Designing a minibinder against Streptomyces spore-associated protein A

The surface this minibinder covered on Streptomyces spore-associated protein A was mostly a patch of strands and loops, with acidic side chains beside hydrophobic ones. All structures and binding outcomes here were computed, and none came from an assay.

Target: MRPKALLVAAMTGAALAATSASASAAQNWQTVTSTPNMTCSAYKQHKVSNNVNFKVCIVVNSNLDAQAVLVVQNNAGVAVSIGGEVATNFGSNVDCASSTLNPGFTRGCYSPTVHVGSGQTLIADARLRLNGVDEWWSAS

Starting binder: DRELEELLEMFREILEEAAEEGNLEKLREGLRIFREEVRRYMRKHGVSSRDMMPFRIALFALVVAFKGELSEEEIKIIEDAINDL

Helix 3 of the binder made most of the initial contact. R50 and R56 formed salt bridges, while M53, I57, F60 and V64 lay along the strands and loops. Each candidate below changed binder residues in the running best, initially the starting design.

S49Y with R50A raised a flag for a large predicted affinity loss. S49 had rested on target W136, and R50 had formed salt bridges with target E85 and D95. Alanine cannot pair with acids, and tyrosine might have crowded the tryptophan, but the candidate had no reliable placement to inspect.

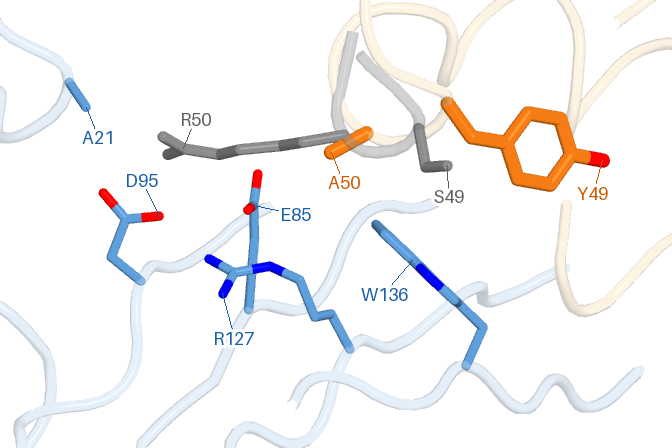
S49Y and R50A overlaid on the earlier pose near target E85, D95 and W136, with old side chains gray, new ones orange and target residues blue. In every panel, a dashed line is a polar contact in that particular model; a bond that most other predictions lack is treated as absent in the text.

The binder with R50N and R56Y was predicted to badly underperform the running best, again without a dependable pose. Both replacements were neutral, so R50's pairing with target E85 and D95 and R56's with target D125 were probably sacrificed together.

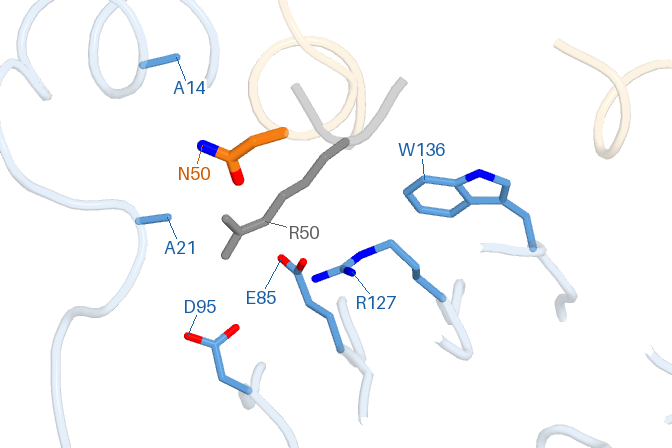
R50N overlaid on the earlier pose, near target E85, D95 and R127.

My read on R12E with N83H was a probable gain in modelled affinity. In helix 1, R12 had lacked a steady partner, whereas E12 lay against target R2, K4 and A5 and hydrogen-bonded to A5's backbone. An acid plausibly suited that basic stretch. In helix 4, H83 kept asparagine's contact with target W137 and added a hydrogen bond to S138. The pose shifted, bringing binder L62, F66 and E69 against target K4. Neither change could be credited alone, and both were carried forward.

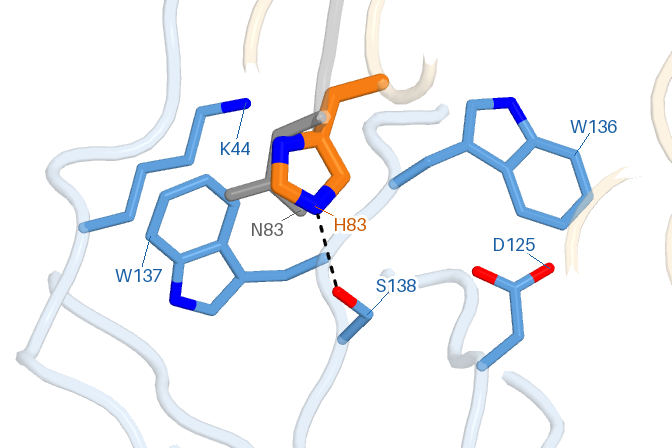
N83H beside target W136, W137 and S138.

The predicted outcome of E16Q with R50P was a large loss of engagement. Q16 gave up the salt bridge to target R2, and P50 only touched target R127, leaving arginine's acidic partners behind. Proline may also have disturbed helix 3.

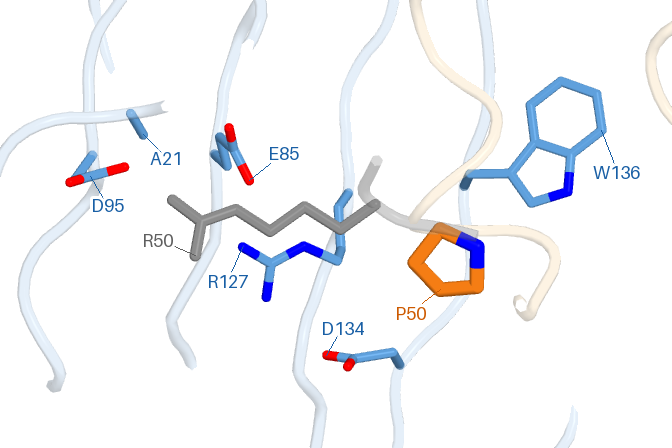
R50P near target E85, D95 and R127.

Variant E9P with H83F behaved as a severely compromised binder in the model. Position 9 still touched target M1, though proline tends to break helices. F83 lay against target W137 and S138 but could not reproduce histidine's hydrogen bond.

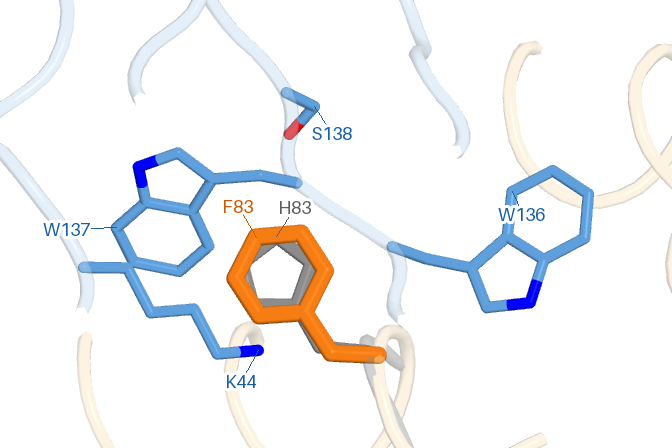
H83F beside target W137 and S138.

E9H with F55M drew a flag for a predicted affinity loss. H9 left target M1, and M55 lost phenylalanine's faint touch on target L16. Binder E16 and L62 also let go of target R2 and K4, suggesting a looser hold on the target's N-terminus.

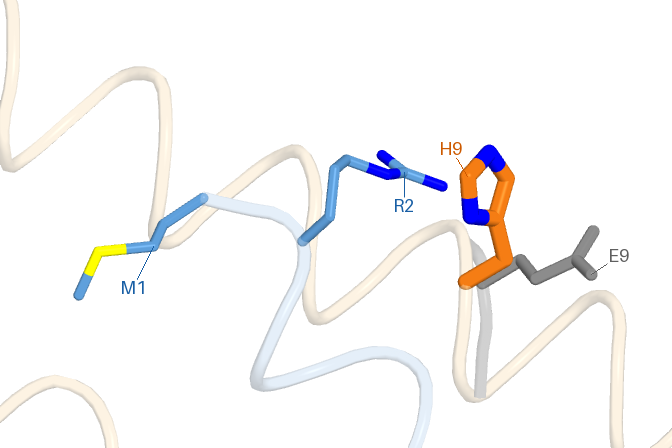
E9H near target M1 and R2.

The binder with D51E and F66W underperformed the running best in the prediction. D51 had only grazed target T19, and E51 found no steady partner. Tryptophan met target K4 just as phenylalanine had, while binder E16 packed less against target R2. These small differences did not clearly explain the drop.

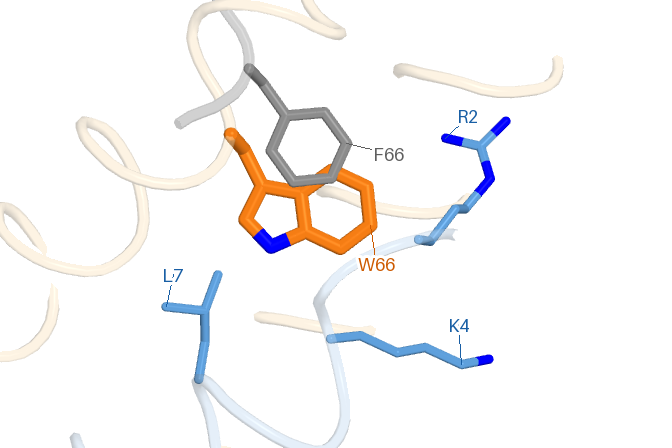
F66W near target R2, K4 and L7.

I read E16R with I57K as a large drop in expected affinity, and no convincing pose emerged. Arginine replaced an acid that had paired with target R2, inviting repulsion. I57 had nestled among target A87, T88, N89, I123 and D125, a partly hydrophobic spot that probably suited lysine poorly.

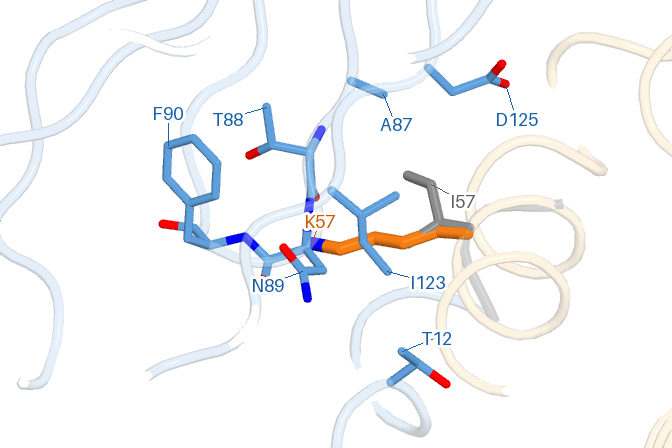
I57K overlaid on the earlier pose, near target A87, N89 and I123.

For R50M with H83Y, the computed outcome was much weaker engagement. Y83 preserved both the contact with target W137 and the hydrogen bond to S138. M50 touched only target R127 and lost the salt bridges, making the missing charge the likelier cause.

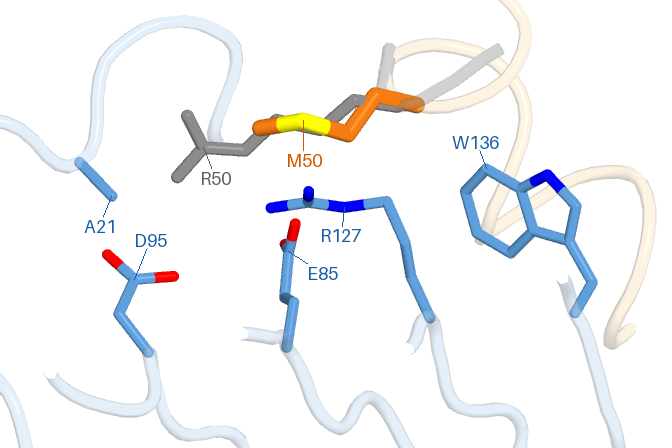
R50M near target E85, D95 and R127.

Variant E12D with E13A was modelled as a much poorer binder. The shorter D12 kept the hydrogen bond to target A5's backbone but no longer reached K4. A13 still touched target R2, without glutamate's salt bridge. Both reach and charge may have mattered here.

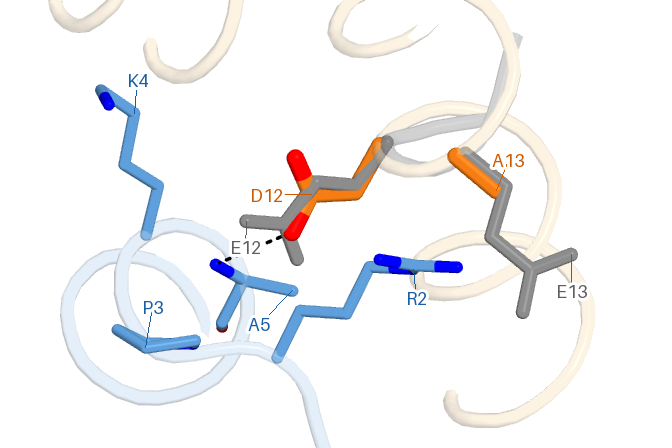
E12D and E13A beside target R2, K4 and A5.

The flag on E16R with I57A was a large predicted affinity loss, with no trustworthy pose. Alanine was probably too small to fill isoleucine's place between target A87 and I123. However, the charge reversal facing target R2 was present again, so it could have driven both this result and the one with I57K.

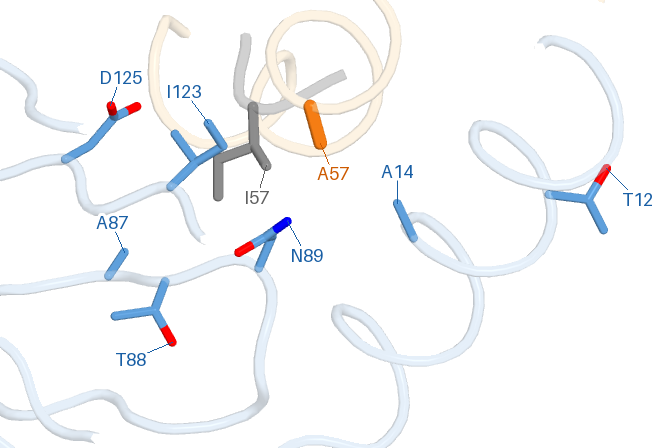
I57A overlaid on the earlier pose, near target A87, N89 and I123.

The binder with F60L and A61E was predicted to outbind the running best. L60 kept phenylalanine's contacts with target I123 and S138 using less bulk. A61 had merely brushed target V8 and I123, whereas E61 lay against I123 and hydrogen-bonded to N89. As the pose shifted, binder R50 reached target W136 and H83 added a hydrogen bond to the backbone of target S138, although E16 and L62 released target R2 and K4. A closer fit on the strands may have outweighed those losses. Both changes were carried forward.

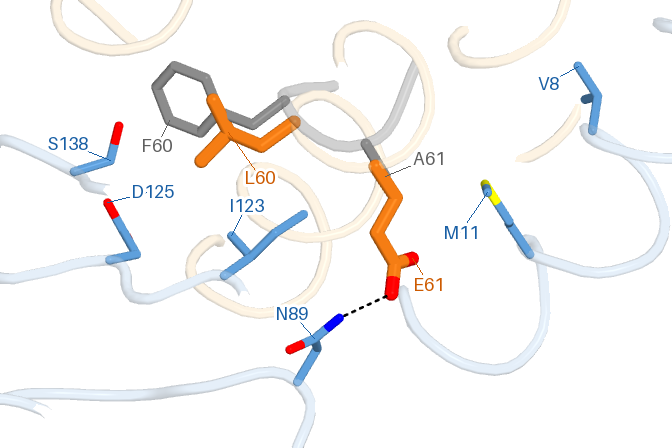
F60L and A61E near target N89, I123 and S138.

My read on E5L with P54K was probably no real difference in computed affinity. Previously unengaged, position 5 now grazed target A10, and position 54 moved from target A17 to L16. In a shifted pose, binder S49 and R50 left target W136, while S49 hydrogen-bonded to target R127. The trades apparently cancelled, and the running best stayed.

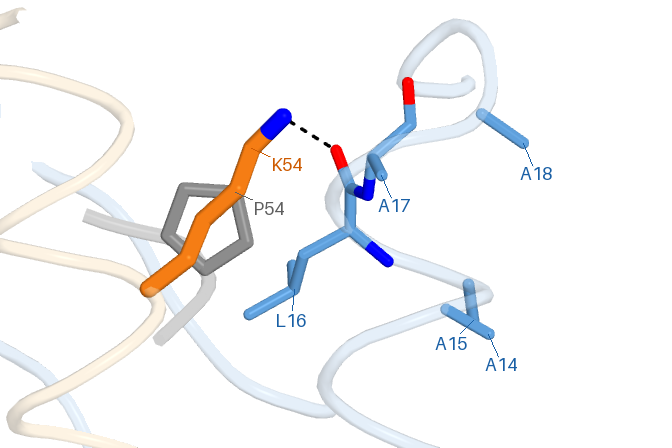
P54K beside target L16 and A17.

The outcome of F55L with A58V was a loss of modelled engagement. Neither helix 3 position held the target steadily before or after. The pose moved and binder R56 packed less against target D125, so any effect was presumably indirect.

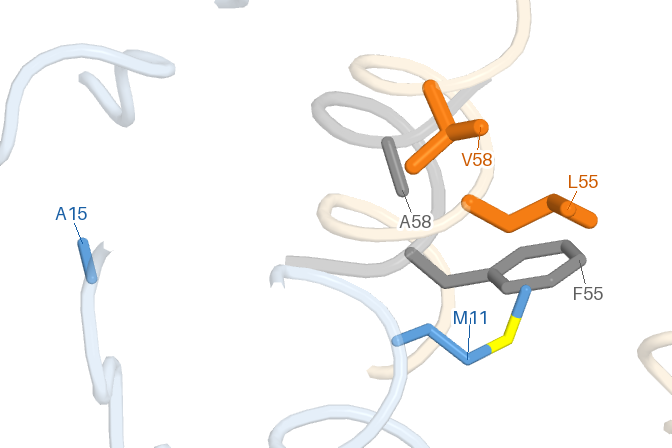
F55L and A58V near target M11 and A15.

Variant D1V with L60W came out as a heavily compromised binder in the prediction. Position 1 remained unengaged. W60 kept leucine's contacts with target I123 and S138 and even hydrogen-bonded to S138. The contacts did not explain the loss, though the bulky ring may have fitted poorly.

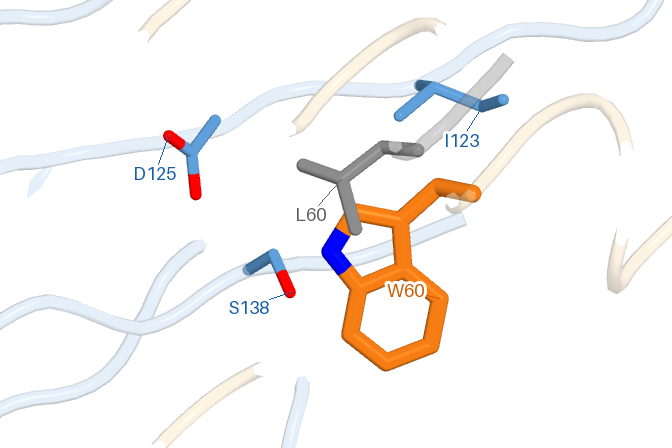
L60W beside target I123, D125 and S138.

D1A with R50Q was flagged for lower predicted affinity. The previously free position 1 now touched target L16. Q50 stayed on target W136 but lost the salt bridges to E85 and D95. The decline was milder than in the other position 50 candidates, yet a long, polar side chain apparently could not replace the charge.

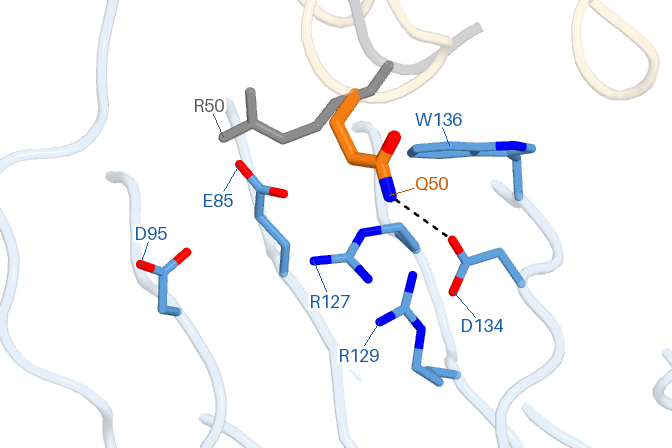
R50Q near target E85, D95 and W136.

The binder with E61D and E69D was expected to underperform the running best. Position 69 had no steady contact with either acid. D61 still touched target I123 but lost the hydrogen bond to N89, probably because aspartate is one carbon shorter.

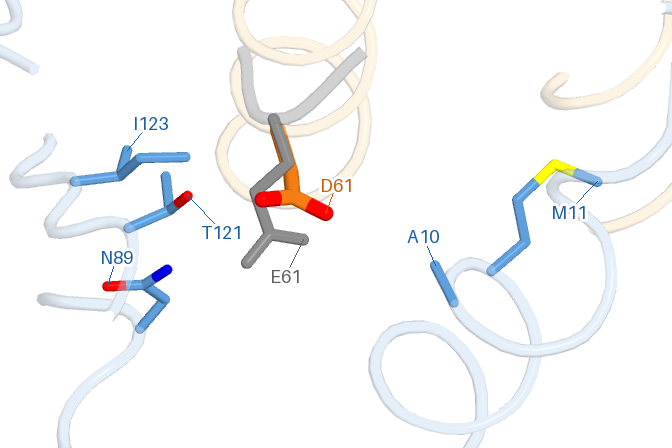
E61D near target N89 and I123.

I read I57P with E61P as a steep fall in predicted affinity. P57 retained only target A87 and T88, and P61 touched target I123 without the bond to N89. The pose shifted, pulling binder S49 off target W136 and loosening R50's packing on target E85. Prolines a turn apart likely distorted the main binding helix.

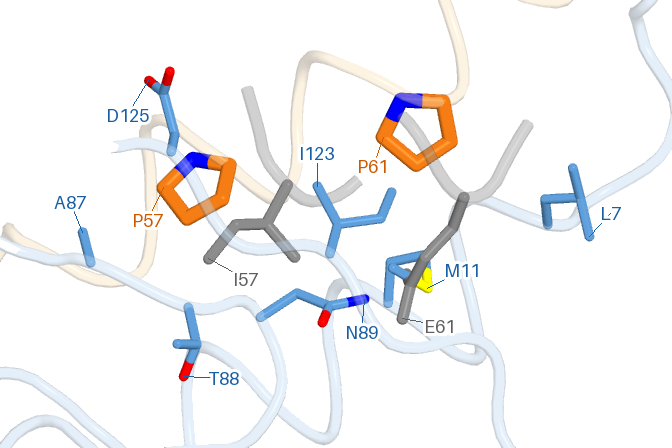
I57P and E61P near target A87, N89 and I123.

For L4M with R56K, the modelled outcome was a large loss of engagement. M4 exchanged a faint touch on target A15 for contact with L16. K56 only skimmed target D125 and W136, losing arginine's salt bridge, and binder I57 slipped off target A87 and I123. Positive charge alone seemed insufficient without arginine's longer reach and flat tip.

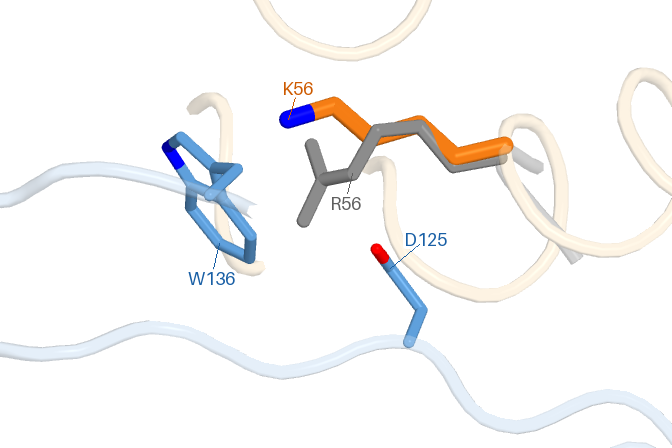
R56K beside target D125 and W136.

The best design overall carried R12E, F60L, A61E and N83H. It was predicted to bind far better than the start, with a confidently modelled interface.

Final binder: DRELEELLEMFEEILEEAAEEGNLEKLREGLRIFREEVRRYMRKHGVSSRDMMPFRIALLELVVAFKGELSEEEIKIIEDAIHDL

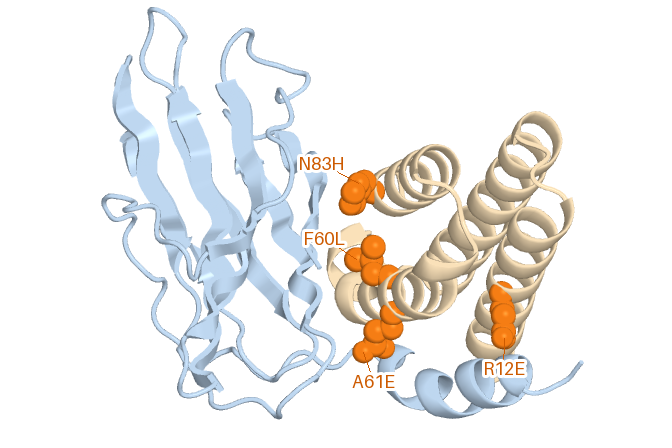
The final complex, with the target pale blue, the binder pale orange and side chains that differ from the start as orange spheres.

Taken together, the predictions favored a binder anchored by helix 3, though paired changes left each individual preference an inference. They favored arginine at binder position 50 for target E85 and D95, and at 56 for target D125 and W136. Hydrophobic M53, I57, L60 and V64 covered the run from target W136 past A87 and I123 to T121. At the edges, the preferred side chains were hydrogen bonders: glutamate at 61 for target N89, and histidine at 83 for target W137 and S138, with binder K67 also bonding to target S140. Acids in helix 1 appeared to suit the target's basic N-terminus, less certainly, since they were not part of the final interface.

The predictions argued against neutralizing R50, putting lysine at 56, shortening E61, enlarging L60 to tryptophan, replacing I57 or adding prolines to the helices.